# Tracing side-chain changes in a minibinder against a DUF1398 protein

The target, a DUF1398 domain-containing protein from a Bdellovibrionales bacterium, had this sequence: MNKAILEETSTKSLSGEMTFPEVIMKLMSAGVESYRVDLYQNRKTFYMPNGEIYSESFDFQGPMIAADYSKAMLLSALEDIQNKRIDYRAFLKQIMLAGIANYHAYLNGRKVVYMSRNGELHVEDFPSAKK

The starting design was this 68-residue minibinder: SRSLSELEEEALELLRELGLGDQADTLMDFFMAYFARRSGIPPGSEEFEREFYEQFIEFLREELEERR

Computed backbone of the complex, before any changes:
Amino acid sequence: MNKAILEETSTKSLSGEMTFPEVIMKLMSAGVESYRVDLYQNRKTFYMPNGEIYSESFDFQGPMIAADYSKAMLLSALEDIQNKRIDYRAFLKQIMLAGIANYHAYLNGRKVVYMSRNGELHVEDFPSAKK
Amino acid sequence: SRSLSELEEEALELLRELGLGDQADTLMDFFMAYFARRSGIPPGSEEFEREFYEQFIEFLREELEERR
């Protein structure tokens, strides 16, 4: 497991130096199967196909996670980061205000699953130029 | 200047060198979608594909250089 690559993607995401497709490409090259971001703990966990796990805290101070889920606010945050209107730190704050407690990106499944405090979920497929 | 098929083949070769040959179609589609949103160039035009591949190839070359 190349922890240096995993740490680099986390650091550069927070600094705005690396876009989401660049992160996914780097993680695919390191053999990562999926990763989870826990916004209660400010913790990112990477999962390898062989069962190895690497987990790290990230330095982030966000708002209280809203009690009620807002799909409209989540979709607005997704649109804004995909069009570079906000950076990753602002994105994390906005999804917490939308009531998102965690999300899990699945590299082979080509999707991110966002989950609220009550298990409401939104599946966001990786963006595609073809559709 | 190089043809679009030559640019695409170079991108595919660079992805294979990075160990990403099996994910190449997914990654190109993913990066194209991000390029479309940020460039303002309509997808499906020759201008779009040429600009995309030129920027993507440069990015992939930098990634390979970082491995050295």
């Amino acid at each position: 497991m190349n922890k240096a690559i995993l740490e680099e993607t986390s650091t550069k995401s927070l600094s705005g130096e690396m876009t989401f497709p660049e992160v996914i490409m780097k993680l695919m090259s390191a053999g990562v199967e999926s990763y989870r971001v826990d916004l209660y703990q400010n913790r990112k966990t990477f999962y390898m196909p062989n069962g190895e796990i690497y987990s790290e805290s990230f330095d982030f101070q966000g708002p209280m996670i809203a009690a009620d889920y807002s799909k409209a606010m989540l979709l607005s945050a997704l649109e804004d980061i995909q069009n570079k209107r906000i950076d990753y730190r602002a994105f994390l704050k906005q999804i917490m205000l939308a009531g998102i407690a965690n999300y899990h990106a699945y590299l082979n499944g080509r999707k991110v699953v966002y989950m609220s405090r009550n298990g409401e979920l939104h599946v966001e497929d990786f963006p595609s130029a073809k559709k | 200047s190089r043809s679009l098929s030559e640019l695409e083949e170079e991108a595919l070769e660079l992805l294979r060198e990075l160990g990403l040959g099996d994910q190449a179609d997914t990654l190109m589609d993913f990066f194209m979608a991000y390029f479309a949103r940020r460039s303002g160039i309509p997808p499906g035009s020759e201008e779009f594909e040429r600009e995309f591949y030129e920027q993507f190839i440069e990015f992939l070359r930098e990634e390979l250089e970082e491995r050295r």

Structures and binding effects alike were computed, and nothing was measured experimentally.

The site combined a nonpolar patch on a target helix (Phe20, Pro21, Ile24, Met25 and Met28) with nearby loop residues Phe126 and Pro127. Polar target residues, including Glu22, Lys26, Gln82 and Arg110, bordered it. The binder laid its second helix across this surface, while its third helix reached Glu22, Met25 and Lys26. Each design was compared with the baseline, the best design up to that point, and every change named below was made in the binder.

## Aspartate in place of Glu66

With aspartate in place of Glu66, predicted binding was essentially unchanged. The third-helix glutamate had formed a salt bridge with the target's Lys26 but also sat near its like-charged Glu8. The shorter aspartate made no lasting contact, so losing an attraction and a repulsion together may have evened out. Glu66 stayed.

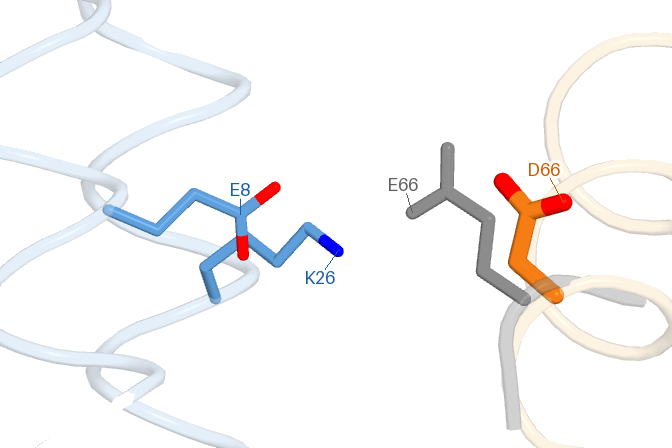
Aspartate in place of Glu66 is shown with target Glu8 and Lys26, with the old side chain gray, the new one orange and target residues blue. Here and below, any dashes link polar atoms that lie close in one sampled model; the text counts only contacts that most of the models share.

## Tyrosine in place of Glu49

The variant with tyrosine in place of Glu49 gained predicted affinity and became the baseline. Neither residue at this third-helix position touched the target consistently. The binder's Glu66 no longer sat close to the target's Glu8, but the contacts offered no clear explanation for the gain.

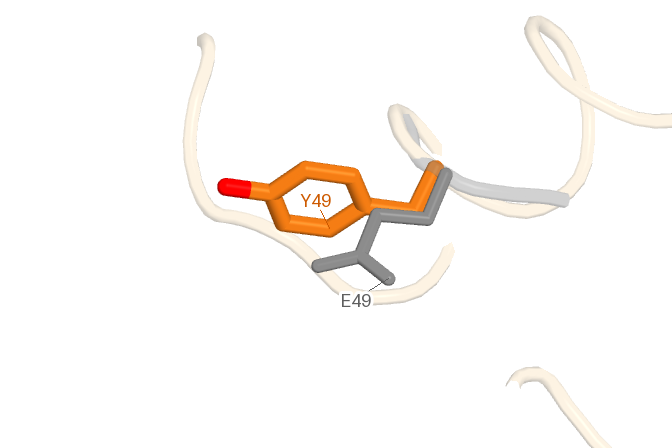
Tyrosine in place of Glu49 is shown with no target residue near enough to draw.

## Isoleucine in place of Gln23

For isoleucine in place of Gln23, the model expected binding to fall sharply, and the change was dropped. Glutamine, on the second helix, had rested against the target's Met28, whereas isoleucine only grazed Met28 and Arg110. The binder's Thr26 also lost its hydrogen bond to Arg110. Branching near the backbone may have fitted poorly here, despite the added hydrophobicity.

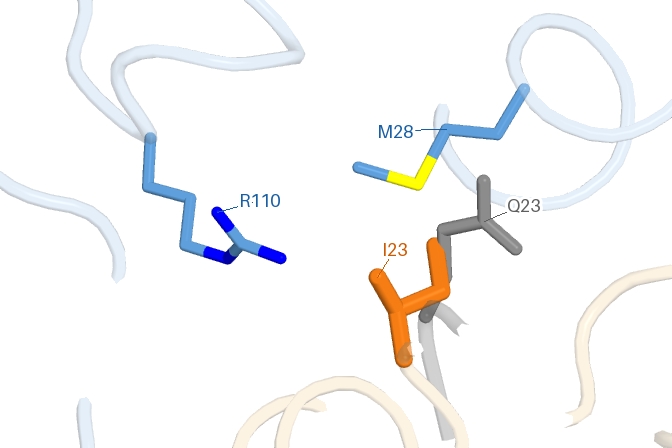
Isoleucine in place of Gln23 is shown with target Met28 and Arg110.

## Isoleucine in place of Tyr34, glutamine in place of Arg37

With isoleucine in place of Tyr34 and glutamine in place of Arg37, modelled binding weakened greatly, so neither was kept. Both sat on the second helix. Isoleucine retained the target's Pro21 but exchanged Thr19 for Pro127. Glutamine lost arginine's hydrogen bond to the target's Gln82 and only brushed Gln82 and Asn83. This design alone could not apportion the loss.

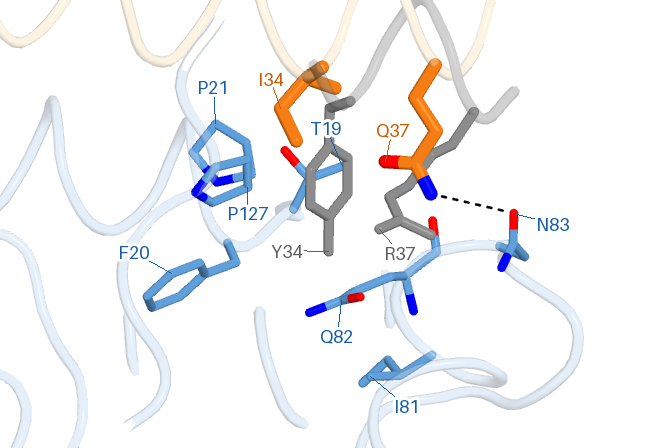
Isoleucine in place of Tyr34 and glutamine in place of Arg37 are shown with target residues including Thr19, Pro21, Gln82, Asn83 and Pro127.

## Tyrosine in place of Phe31

Modelled with the target, the variant with tyrosine in place of Phe31 seemed a far weaker binder and was discarded. The second-helix phenylalanine had spanned the target's Pro21, Glu22 and Met25. Tyrosine added a hydrogen bond to the Glu22 backbone but lost Met25, suggesting that the polar bond was a poor trade for nonpolar packing.

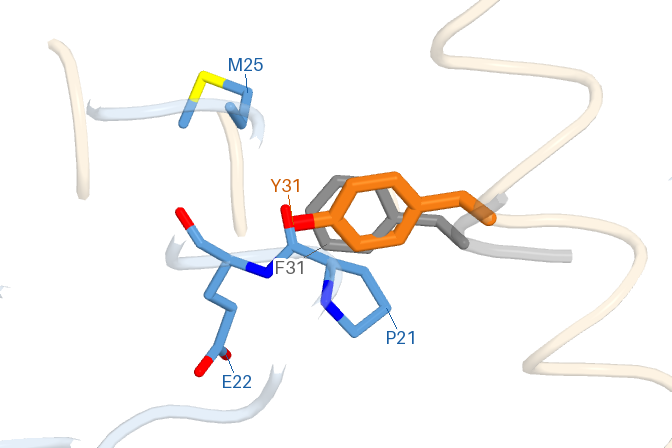
Tyrosine in place of Phe31 is shown with target Pro21, Glu22 and Met25.

## Tyrosine in place of Phe30, leucine in place of Glu63

Against the baseline, tyrosine in place of Phe30 with leucine in place of Glu63 gave a far looser predicted hold, and both were rejected. The model could not place this binder reliably. Phe30 had nestled among the target's Phe20, Pro21, Ile24, Phe126 and Pro127, while Glu63 had touched Met25 and paired with Lys26. A buried hydroxyl, a lost salt bridge or both could have been responsible.

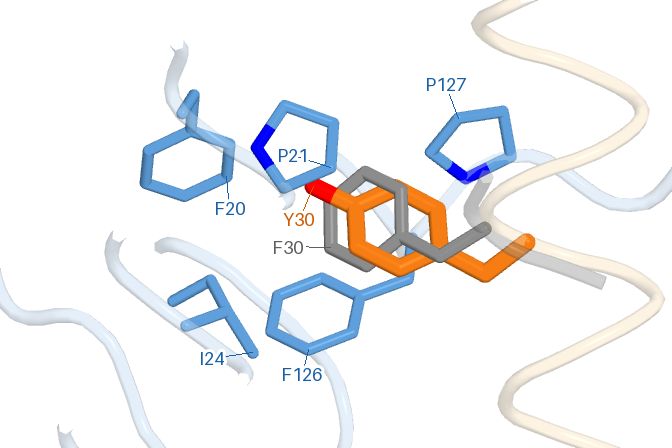
Tyrosine in place of Phe30 is shown with target Phe20, Pro21, Ile24, Phe126 and Pro127.

## Arginine in place of Tyr34

Arginine was put in place of Tyr34, and the predicted outcome was a decline. It kept tyrosine's contacts with the target's Thr19 and Pro21 but brought a positive charge near Lys84, a plausible source of repulsion. The binder's Glu66 also lost its salt bridge to the target's Lys26. Tyr34 remained.

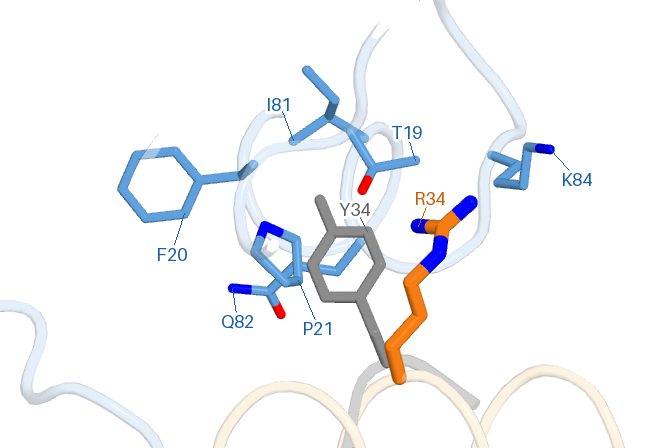
Arginine in place of Tyr34 is shown with target residues including Thr19, Pro21 and Lys84.

## Valine in place of Phe31

The variant with valine in place of Phe31 lost much of its predicted affinity and was set aside. Valine reached the target's Met25 but not Pro21 or Glu22. The binder's Leu20 and Glu63 also came off Met25, and Gln23 off Met28. Valine was nonpolar, but probably too small to fill the ring's space.

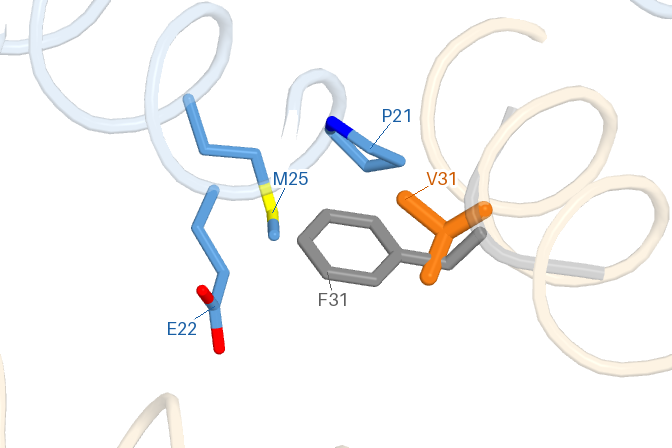
Valine in place of Phe31 is shown with target Pro21, Glu22 and Met25.

## Tryptophan in place of Phe31

For tryptophan in place of Phe31, binding was expected to drop steeply, so phenylalanine stayed. The larger ring lay against the target's Pro21 and Glu22 and hydrogen-bonded to the Pro21 backbone. Like tyrosine, however, it missed Met25, which suggested that spanning the whole patch mattered more than size or an extra hydrogen bond.

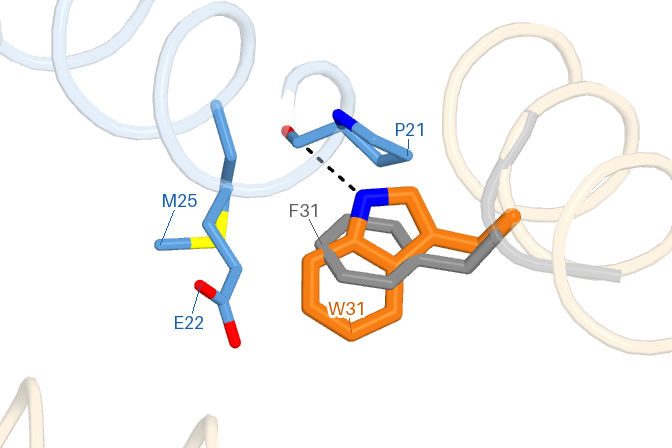
Tryptophan in place of Phe31 is shown with target Pro21, Glu22 and Met25.

## Leucine in place of Phe30

With leucine in place of Phe30, computed binding improved, and this design became the baseline. Leucine retained the ring's target partners: Phe20, Pro21, Ile24, Phe126 and Pro127. The binder's Thr26 now also reached the target's Met28 and Phe126, and its Leu27 reached Ile24, although Asp29 let go of Ala129. A smaller nonpolar side chain may have let this stretch of helix settle closer.

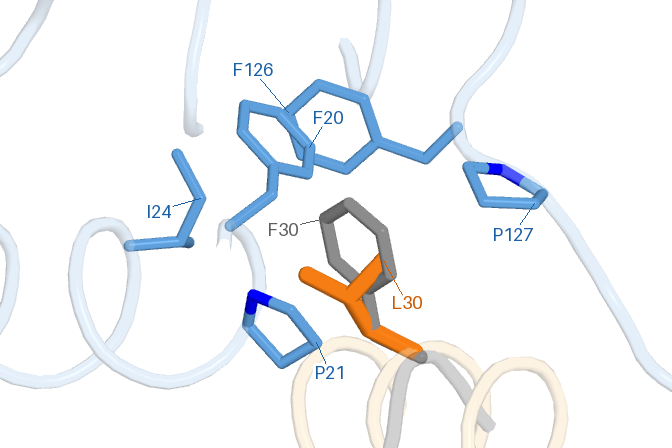
Leucine in place of Phe30 is shown with target Phe20, Pro21, Ile24, Phe126 and Pro127.

## Glutamine in place of Arg37

In the modelled complex, the variant with glutamine in place of Arg37 seemed no different as a binder, and it was not adopted. Glutamine still leaned on the target's Gln82, without arginine's hydrogen bond. That bond therefore looked dispensable, which cast suspicion on isoleucine 34 in the earlier pairing, though the baseline had since changed.

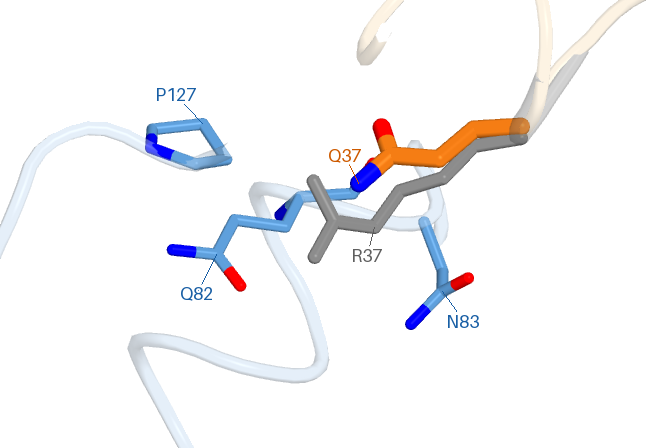
Glutamine in place of Arg37 is shown with target Gln82, Asn83 and Pro127.

## Proline in place of Phe31

Compared with the baseline, proline in place of Phe31 left the predicted hold much looser, and it was rejected. Proline touched only the target's Pro21, giving up Glu22 and Met25, and the binder's Thr26 lost Met28 and Phe126. Lacking a backbone amide hydrogen, proline may also have distorted the helix.

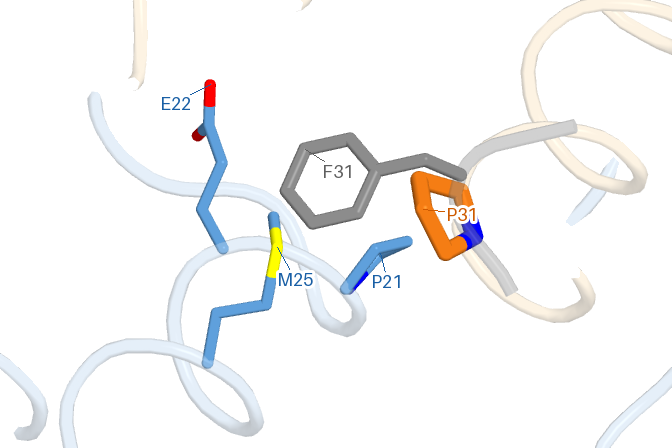
Proline in place of Phe31 is shown with target Pro21, Glu22 and Met25.

## Serine in place of Asp29, arginine in place of Leu30

Serine was put in place of Asp29 and arginine in place of Leu30, and the computed outcome was a large decline. No dependable bound arrangement emerged, and neither change was kept. The pair removed Asp29's salt bridge to the target's Arg110 and put a charge where leucine had met nonpolar residues. Either could have contributed.

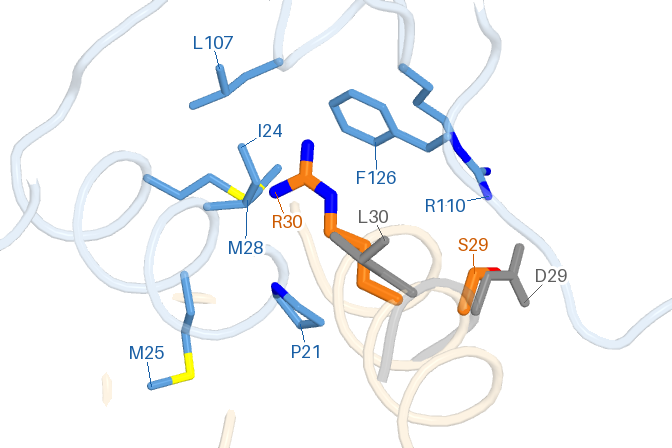
Serine in place of Asp29 and arginine in place of Leu30 are overlaid on the earlier design's pose, with target residues including Pro21, Ile24, Arg110 and Phe126.

## Phenylalanine in place of Thr26, lysine in place of Arg37

The variant with phenylalanine in place of Thr26 and lysine in place of Arg37 gained predicted affinity, and both changes entered the baseline. Phenylalanine kept threonine's contacts with the target's Met28, Arg110 and Phe126 and added Ile24. Lysine touched Gln82 without arginine's hydrogen bond. The binder's Asp29 traded its Arg110 salt bridge for hydrogen bonds to Ser128 and the Ala129 backbone. Broader nonpolar coverage was a plausible reason, but neither change was tested alone.

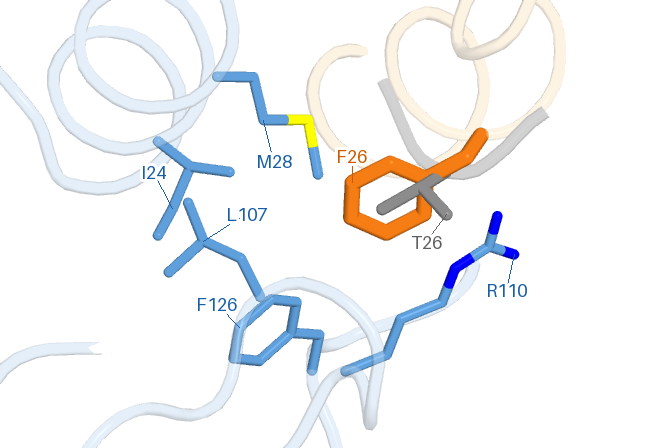
Phenylalanine in place of Thr26 is shown with target Ile24, Met28, Leu107, Arg110 and Phe126.

## Valine in place of Leu20

For valine in place of Leu20, the model expected binding to hold, and leucine stayed. This second-helix leucine had touched the target's Met25, Met28 and Ser29, while valine reached only Ser29. New contacts may have compensated, including a hydrogen bond from the binder's Gln23 to the target's Asn108.

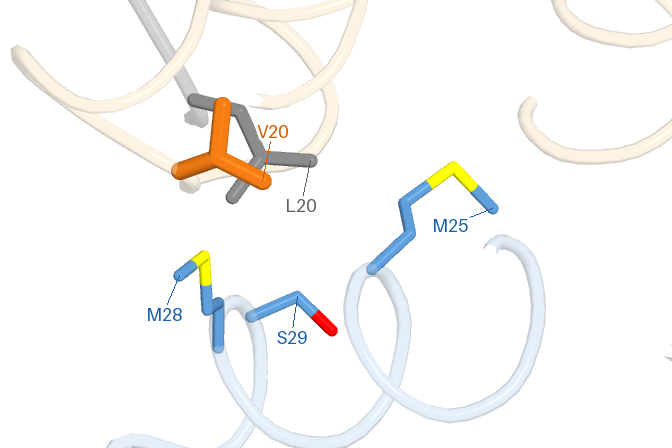
Valine in place of Leu20 is shown with target Met25, Met28 and Ser29.

## Glutamine in place of Glu9

With glutamine in place of Glu9, predicted binding held steady, and the baseline stood. Neither side chain at this first-helix position made lasting contact with the target, consistent with its charge mattering little.

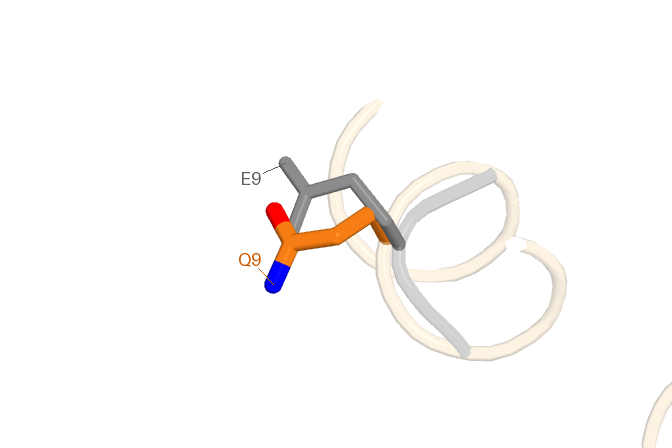
Glutamine in place of Glu9 is shown with no target residue within drawing range.

## Phenylalanine in place of Leu30, lysine in place of Phe59

Modelled in complex, the variant with phenylalanine in place of Leu30 and lysine in place of Phe59 appeared to bind about as well, and was not retained. Leu30 by then touched only the target's Pro21 and Ile24, and phenylalanine recovered Phe20, Phe126 and Pro127. On the third helix, lysine gave up Phe59's contact with the target's Met25 but formed a salt bridge with Glu22. The separate effects could have been small or offsetting.

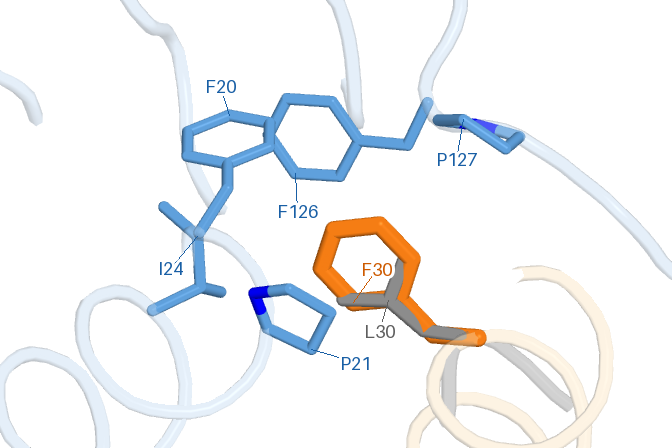
Phenylalanine in place of Leu30 is shown with target Phe20, Pro21, Ile24, Phe126 and Pro127.

## Arginine in place of Leu30

Judged against the baseline, arginine in place of Leu30 made the predicted hold far looser, and it was discarded. Leucine had sat against the target's Pro21 and Ile24, but with arginine the model found no reliable placement. With Asp29 intact this time, the likely cause was the cost of burying a long, charged side chain in a nonpolar pocket.

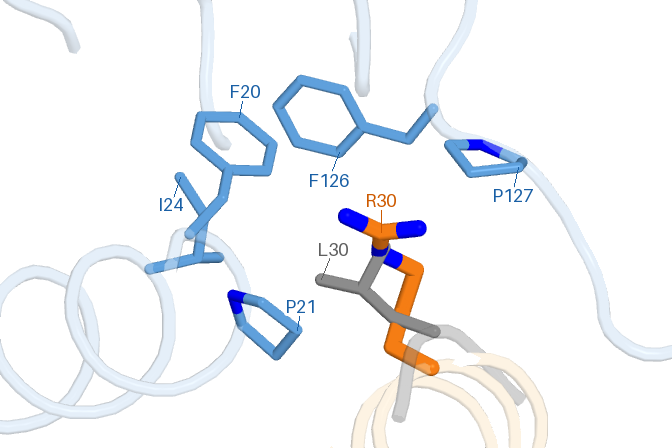
Arginine in place of Leu30 is shown with target Phe20, Pro21, Ile24, Phe126 and Pro127.

## The final design and what the target favored

The best design carried phenylalanine in place of Thr26, leucine in place of Phe30, lysine in place of Arg37 and tyrosine in place of Glu49. It was predicted to bind far better than the start, through a confidently modelled interface.

Its sequence was: SRSLSELEEEALELLRELGLGDQADFLMDLFMAYFAKRSGIPPGSEEFYREFYEQFIEFLREELEERR

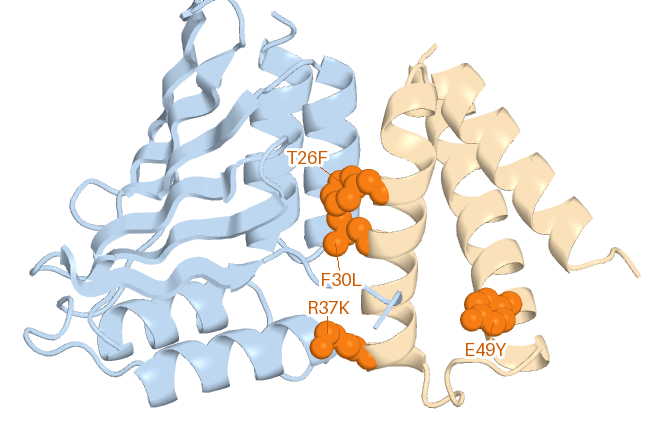
The whole final complex is shown with the target pale blue, the binder pale orange and side chains differing from the start as orange spheres.

The predictions favored a well-fitted nonpolar face on the binder's second helix. Position 31 needed phenylalanine, the only residue tried that spanned the target's Pro21, Glu22 and Met25. Position 30 suited leucine, or tolerated phenylalanine, against the target's Pro21 and Ile24. Phenylalanine at 26 covered the target's Ile24, Met28, Arg110 and Phe126, though its benefit was never separated from that of Lys37. Binder Gln23 and Tyr34 were worth keeping, and Tyr49 helped for unclear reasons.

The edges were more forgiving, accepting long polar side chains at binder position 37 and shorter replacements at 20 and 66. The predictions argued against arginine at 30 or 34, isoleucine at 23, and sacrificing nonpolar fit at 31 for a hydrogen bond.